# A helical minibinder against a DUF4249 family protein

A phenylalanine just ahead of a glycine-proline pair marks one loop of the binding site on the target, a DUF4249 family protein from Reichenbachiella sp. The site also takes in neighbouring loops and a group of largely hydrophobic strands.

Target sequence: MIKNRLKIYLVATLAMFACEPDPLPIHLELPAQQLVVSSLLIQGQGVTIALTRSFSALNSGLTTDSTLLTSLLVQEAEVLIIENRLDTFRLQQVQDGIFVSADINPVPGNVYGLIATDLQTGTRVEAESIVTEQVQFSDTKGTLIPAGDDSLVNVSYSFNPHPDEDFYMVNVQKLSVDLDQTNLGIDLDLVVPRTFTHLVTKTDSGDQEISDEFIFIVNEDFFTGDTLIVSLASIGPTYYEYLEKRNNTRFGPSFVSEPYNAPSNVENGLGFFNLHTSDNQIIIVE

Starting binder: MSEEKKEALAEELVEEAQKSMKRLDRIIKAYEEKQGPNPRLIDQIKQHHKYDAHRDANKMIMDALASDEDGKLTLAELMKLYQIFDDALN

Co-folded model of the target and the binder:
Amino acid sequence: MIKNRLKIYLVATLAMFACEPDPLPIHLELPAQQLVVSSLLIQGQGVTIALTRSFSALNSGLTTDSTLLTSLLVQEAEVLIIENRLDTFRLQQVQDGIFVSADINPVPGNVYGLIATDLQTGTRVEAESIVTEQVQFSDTKGTLIPAGDDSLVNVSYSFNPHPDEDFYMVNVQKLSVDLDQTNLGIDLDLVVPRTFTHLVTKTDSGDQEISDEFIFIVNEDFFTGDTLIVSLASIGPTYYEYLEKRNNTRFGPSFVSEPYNAPSNVENGLGFFNLHTSDNQIIIVE
Amino acid sequence: MSEEKKEALAEELVEEAQKSMKRLDRIIKAYEEKQGPNPRLIDQIKQHHKYDAHRDANKMIMDALASDEDGKLTLAELMKLYQIFDDALN
């Protein structure tokens, strides 16, 4: 019973996300691929932009192989970020589809523009992000719960919300982050796994301290004394909605997982470009 | 990819899903033994585990495509393999 409803929802969701208008039905060509933008701030690497290509679900007869699927990472692109419409940063490609800059330090109130051009197709996308206010943790703690060959960490935290900001995210990372391009589900979650992102809203009580907890699962040897990085950021309401919808729609191959009804700030493309400040804390797991 | 190889891959995905369900049971029992019942955090554990299981299935499929000299699937066939795995998780 639940399995049948999940099948129905999966198919309907993929069809909705892959739908795009085609004004010329006489020539029934497959829809063009769209560029997908993902952005992350990674401690130690800086601002990271992931560029991929998408297909519509209407392309269900398209034959694919491992080489084609890995080529959905944009291999040749120019990626620029313009701070306050004045200072231009050129991002460096560190691997297929991944572009970084350690020189960009997001500042509250600053406006950051993205211009990304796929040099193989000439397709260009643009986006704009306004950095929200800084917040800081009051307290963080990680508690290890062994589970056979797995470990759970109960991450608890508290912080005082900013008067002008209603939406927040808490991310958990292991101290080292490995990018693994042999996992062809490569998308935003390989750079910062979304299952480790905890979304937070201010309560009806306004600016009262927020305290909460969540579970981080470690699928490897992990012991008391090991470290995690916990990050707190305020975010805008539209990016919060994007993350919430993306968290609820991840099934199947990554190239069809982008939520169709999620908000986007990417002109001529898909995804979301967001820069934010961060308060990063190192937790020694107890 | 031949029909025989597609069937073998589907069987491997079902076996992996069964192992994943047993692992989830162990994880939930360990959590409840240490922390007591907490439906919200148990639901979060289930969501996190489901995401990891789908990543593992994707890797199995991509490895099978890469190791086969004629490793090709239609997108419909690819989605069917993911659906077989998802069905077996429940």

The binder has 90 residues in three helices. Helix 1 and the start of helix 2 lie against the target's strands around Ile145 and Ile215. The rest of helix 2 and helix 3 meet the target loops bearing Ser60 and that phenylalanine, Phe251. All structures and binding outcomes here are computed, and none is measured. Each design is compared with its parent, the best design up to that point.

## Helices 2 and 3 against the target's phenylalanines

With valine in place of Leu78, predicted binding is unchanged, and the parent stays. Either side chain on helix 3 rests against target Pro253 and Phe255, so the smaller hydrophobic group appears sufficient for this patch.

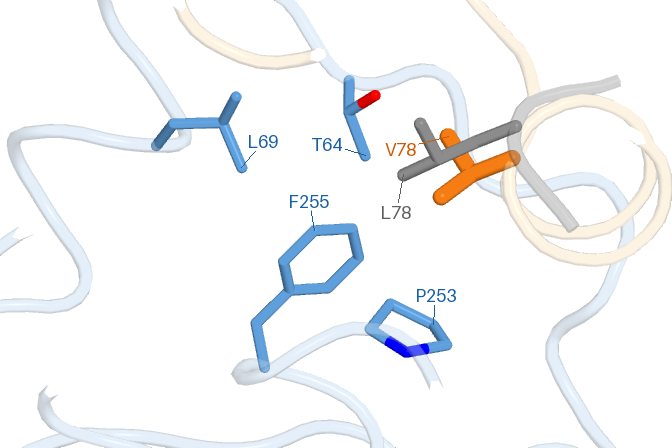
Valine in place of Leu78, with the old side chain gray, the new one orange, and target Thr64, Leu69, Pro253 and Phe255 blue. Dashes in these pictures mark polar contacts in a single prediction; the text counts only contacts that most of the models share.

A design with glutamine in place of Tyr51 ranks higher and becomes the parent. The tyrosine on helix 2 only grazes target Asp189 and Arg194, and the glutamine is equally marginal beside Phe196 and Asn247. The binder shifts, however: its His48 gains a hydrogen bond to the target's Ile215 backbone, its Asp56 pairs with target Arg194, and its Ala57 meets target Phe251. Removing the bulky ring may let the helix seat better.

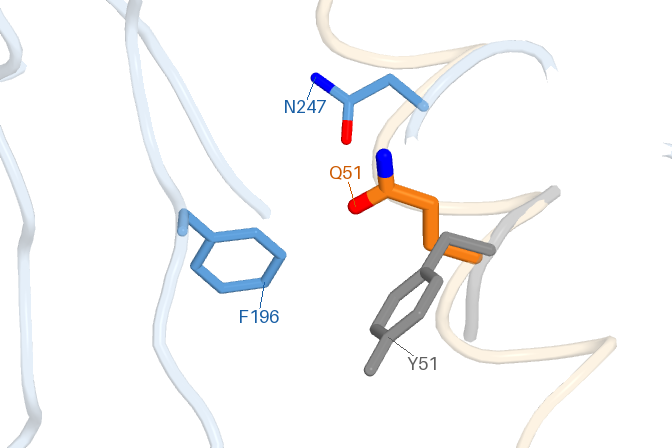
Glutamine in place of Tyr51 near target Phe196 and Asn247, with the old binder laid onto the new pose.

Glutamine in place of His48 is predicted to be neutral and is not kept. Like the histidine, it lies against target Phe196 and Phe216. It also touches target Ile217, whose backbone replaces that of Ile215 as the hydrogen-bond partner. An amide can apparently supply the same mix of packing and polarity as the imidazole.

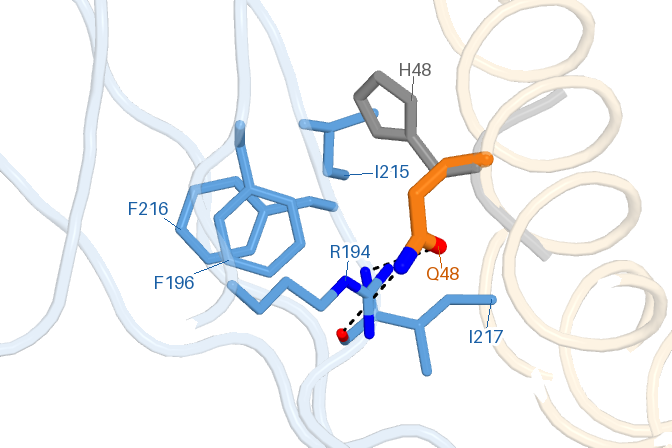
Glutamine in place of His48, with target Phe196, Ile215, Phe216 and Ile217.

With glutamate in place of Arg40 and proline in place of Asp86, predicted binding is greatly reduced, and both are dropped. Binder position 40 loses its salt bridge to target Asp212, which the new negative charge would tend to repel. The proline still touches target Phe251, but it lacks a backbone amide hydrogen and may disrupt the end of helix 3. Either change could be responsible.

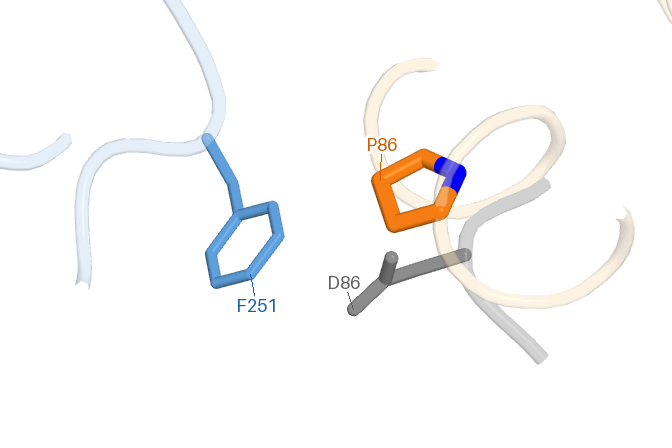
Proline in place of Asp86 beside target Phe251.

Lysine in place of Glu3, together with alanine in place of Asn58, leaves predicted binding unchanged, so the parent stands. Binder position 3 has no lasting contact with the target in either form, and position 58 only brushes target Phe251 before and after. Neither original side chain seems to contribute much.

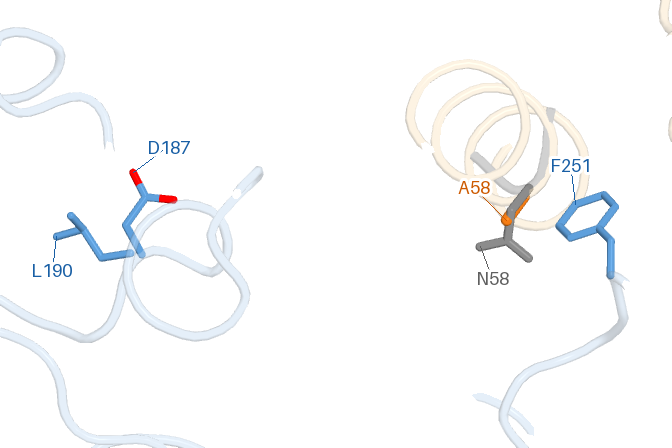
Alanine in place of Asn58, with target Asp187, Leu190 and Phe251.

## Helix 1 on the strands and helix 2 on the Arg194 loop

Methionine in place of Ile27 and arginine in place of Lys34 are together predicted to be beneficial, and both pass into the new parent. On helix 1, the methionine retains the isoleucine's contacts with target Asp150, Leu152 and Ile217. The arginine lies against target Ile145, whereas the lysine scarcely reaches Pro146. Binder His48 and Arg55 also gain hydrogen bonds to the target backbone at Ile217 and Asp189, respectively. A flexible methionine or a longer arginine may fit the strands better, but their effects are not separated here.

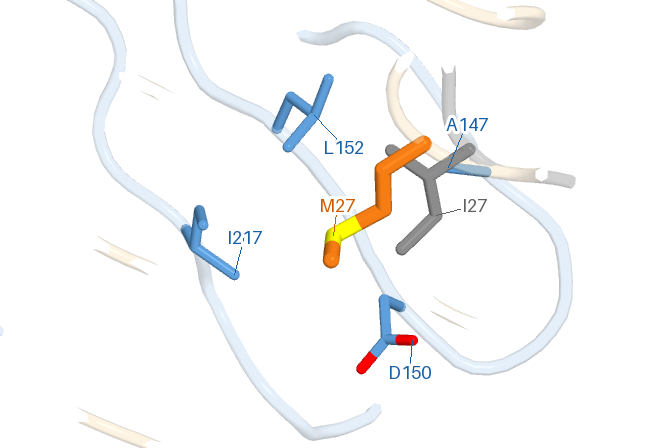
Methionine in place of Ile27 among target Ala147, Asp150, Leu152 and Ile217.

A design with lysine in place of Arg55 and tyrosine in place of Asp56 ranks level with the parent, which is retained. The arginine hydrogen-bonds to the target backbone at Asp189 and Val192, but sits close to the like-charged target Arg194. The lysine instead leans on target Asp189 and Leu190, while the tyrosine gives up the salt bridge to Arg194 and finds no stable partner. Relief of repulsion may offset the losses, or these polar contacts may be worth little.

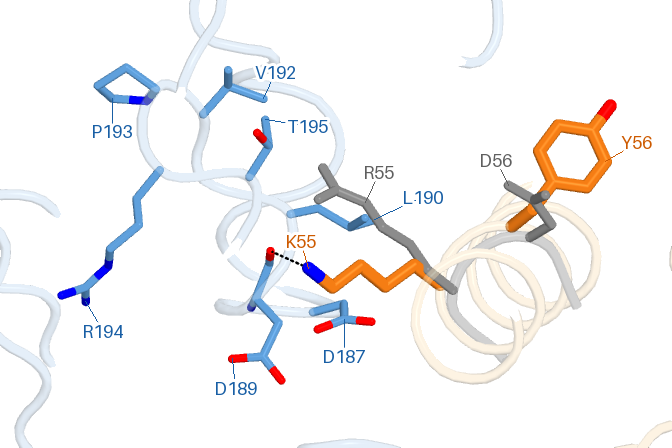
Lysine in place of Arg55 and tyrosine in place of Asp56, with target Asp189, Leu190, Val192 and Arg194.

With glutamate in place of Asp52 and leucine in place of Asn58, the design ranks lower and is set aside. The longer acid keeps the salt bridge to target Arg194, and the leucine reaches target Pro253 and Phe255, where the asparagine merely skims Asp187 and Leu190. Nearby, binder His54, Arg55 and Lys59 lose interactions with target Phe251, Asp189 and Leu190, respectively. The added packing may come at the expense of neighbours along helix 2.

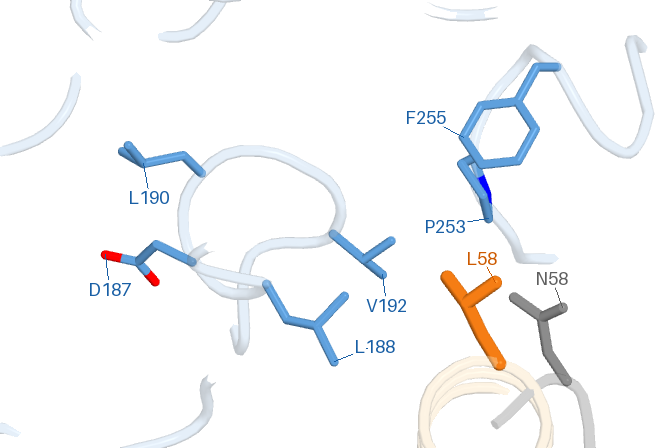
Leucine in place of Asn58, with target Asp187, Leu190, Pro253 and Phe255.

Alanine in place of Arg34 with asparagine in place of Tyr82 is predicted to be neutral, and neither is adopted. The alanine still touches target Ile145, so that contact needs no long side chain. The asparagine largely withdraws from target Gly252 and Pro253, which the tyrosine covers. A new hydrogen bond from binder Gln35 to target Asn154 may compensate.

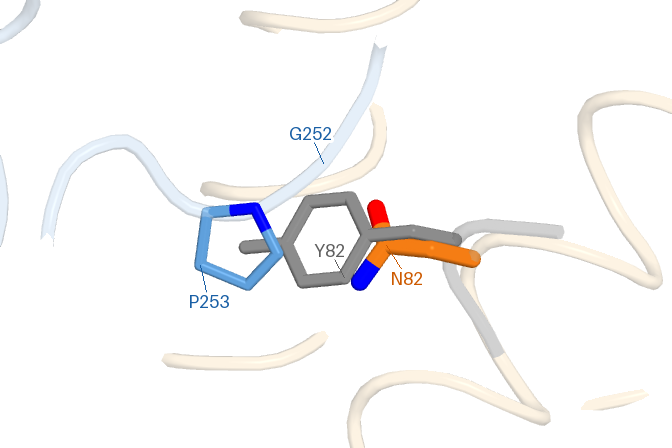
Asparagine in place of Tyr82 beside target Gly252 and Pro253.

## The length of helix 2 and the loop beyond it

Threonine in place of His48 is predicted to be deleterious, so the histidine stays. The parent's ring contacts target Phe196, Phe216 and Ile217 and hydrogen-bonds to the Ile217 backbone. Threonine retains only the packing against Phe196 and Ile217. A short polar side chain may suit this hydrophobic patch poorly when its hydroxyl forms no bond to the target.

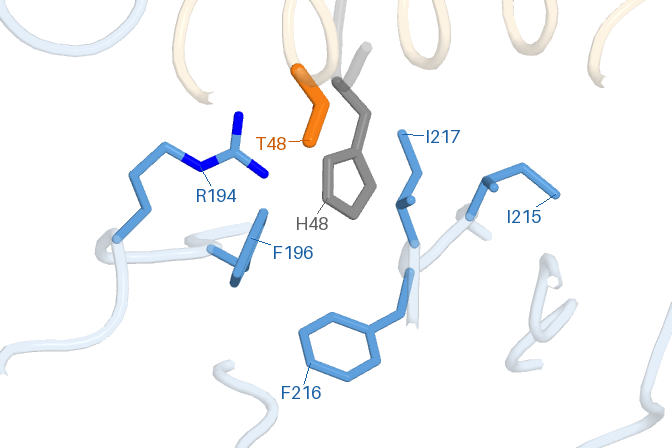
Threonine in place of His48, with target Phe196, Phe216 and Ile217.

With asparagine in place of Leu41 and tyrosine in place of Gln51, predicted binding is reduced, and the pair is discarded. The leucine spans target Glu213 and Ile215, while the polar asparagine touches only Ile215. The tyrosine exchanges the glutamine's faint contacts for packing against target Arg250. The result agrees with the earlier preference for glutamine at binder position 51, although poorer hydrophobic cover from position 41 may also count.

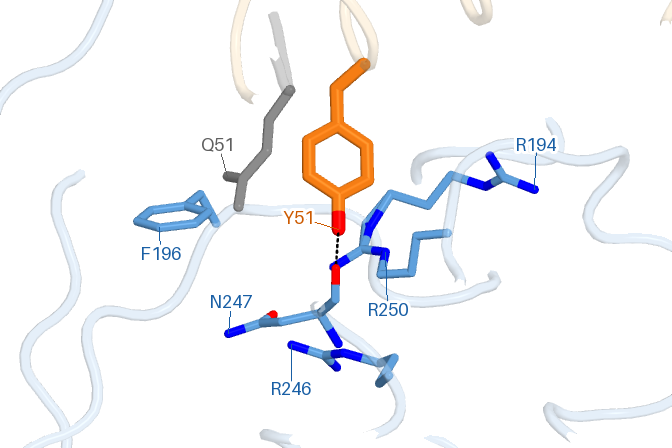
Tyrosine in place of Gln51, with target Phe196, Asn247 and Arg250.

Glutamate in place of Asp56 leaves predicted binding unchanged and is not carried forward. Despite having the same charge, the longer side chain loses the salt bridge to target Arg194 and makes no other persistent contact. As with tyrosine at this position, the bridge appears dispensable.

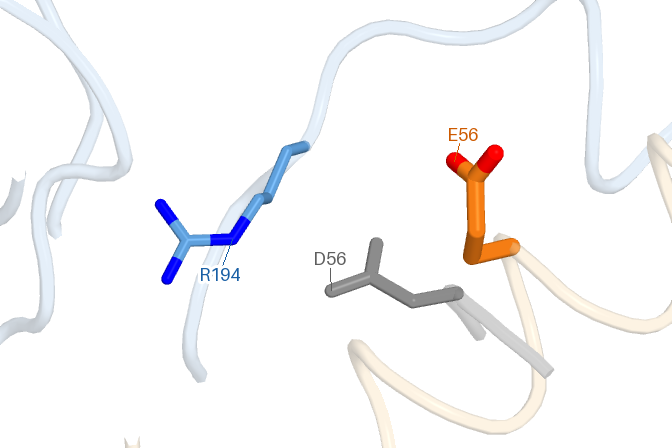
Glutamate in place of Asp56 near target Arg194.

A design with glycine in place of both Gln51 and Leu65 ranks lower, and the parent remains. Binder position 51 leaves the interface, and position 65 trades packing against target Leu69 for a glancing touch on Thr64. Binder His48 also loses hold of target Phe216 and Ile217. Glycines may loosen helix 2, an effect that cannot be separated here from the missing side chains.

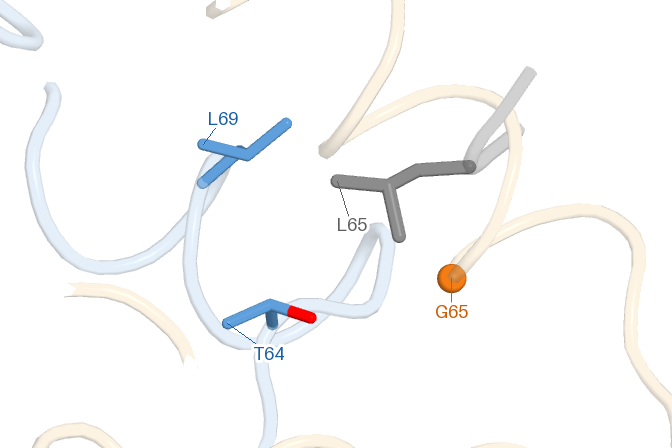
Glycine in place of Leu65, with target Thr64 and Leu69.

Isoleucine in place of Arg34 and valine in place of His48 are together predicted to be neutral and are not kept. The isoleucine maintains contact with target Ile145. Like threonine, the valine touches target Phe196 and Ile217 but forfeits Phe216 and the backbone hydrogen bond, so those interactions do not appear essential. Its wholly nonpolar side chain may suit the patch better than threonine's, though compensation from binder position 34 is possible.

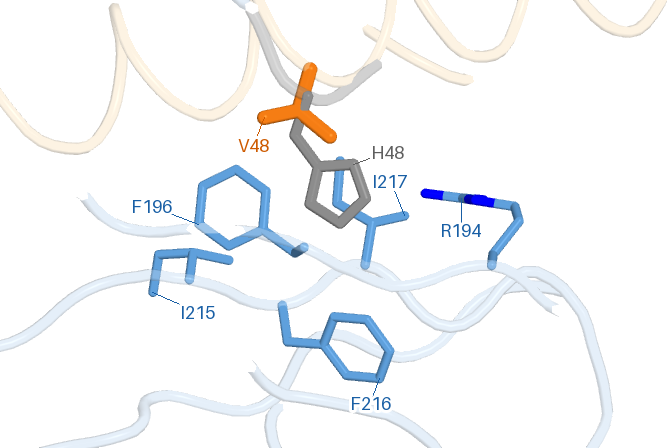
Valine in place of His48, with target Phe196, Phe216 and Ile217.

With histidine in place of Leu65, the design ranks about the same and does not displace the parent. The ring preserves contact with target Leu69 and adds a hydrogen bond to its backbone. The binder also shifts, its Lys72 leaving target Thr63 and its Leu73 losing backbone hydrogen bonding to target Thr64. Gains and losses plausibly cancel.

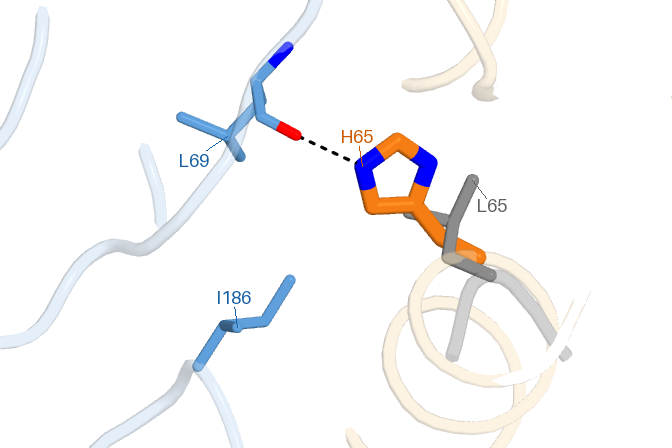
Histidine in place of Leu65 near target Leu69 and Ile186, with the old binder laid onto the new pose.

Isoleucine in place of Met62 with tyrosine in place of Lys72 is predicted to be deleterious, and neither is retained. The methionine bridges target Leu69 and Leu190, whereas the branched isoleucine meets Ile186 instead. In the binder's loop, the tyrosine keeps contact with target Thr63 and adds Asp65, but binder Leu73 loses a hydrogen bond to target Thr64 and binder Thr74 leaves target Gly61. Either the lost hydrophobic bridge or the disturbed loop could explain the decline.

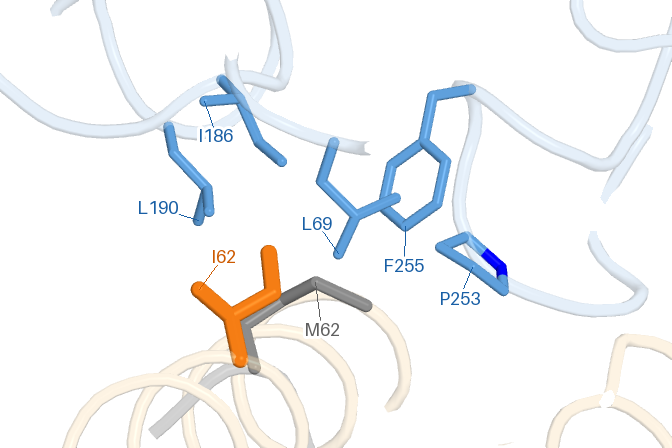
Isoleucine in place of Met62, with target Leu69, Ile186 and Leu190.

## The whole interface

The best design carries methionine in place of Ile27, arginine in place of Lys34 and glutamine in place of Tyr51. It ranks far higher than the starting binder, and its interface is predicted with confidence.

Final binder: MSEEKKEALAEELVEEAQKSMKRLDRMIKAYEERQGPNPRLIDQIKQHHKQDAHRDANKMIMDALASDEDGKLTLAELMKLYQIFDDALN

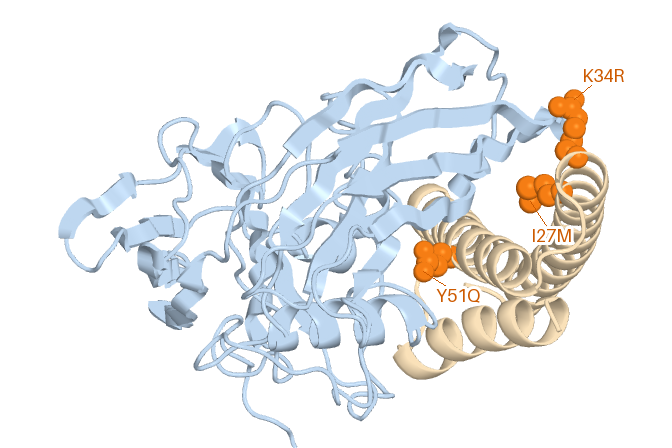
The final complex, with the target pale blue, the binder pale orange and the side chains that differ from the start as orange spheres.

Over the target's strands, the predictions favor hydrophobic cover from binder Met27, Tyr31, Leu41 and Ile45, with Arg40 facing target Asp212. Methionine at position 27 is supported only jointly with arginine at 34, a position that also tolerates alanine or isoleucine in paired changes. Binder position 48 accepts histidine or glutamine, which both pack and hydrogen-bond, and perhaps nonpolar valine, while threonine is disfavored. Glutamine over tyrosine at position 51 is the only gain traced to a single change.

Against the target's loops, the favored model places binder Met62 between target Leu69 and Leu190, with leucine or histidine at binder position 65 and leucine or valine at 78. The backbones of binder Leu73, Leu75 and Ala76 pair with the target loop from Ser60 to Thr64. The salt bridge from binder Asp56 appears optional.

On the less certain evidence of paired changes, the predictions favor avoiding proline or glycine within the binder's helices, a reversed charge at position 40, a polar residue at 41 and branching at 62. They also favor preserving the seating of helix 2 and the following loop over adding a local contact at its neighbours' expense.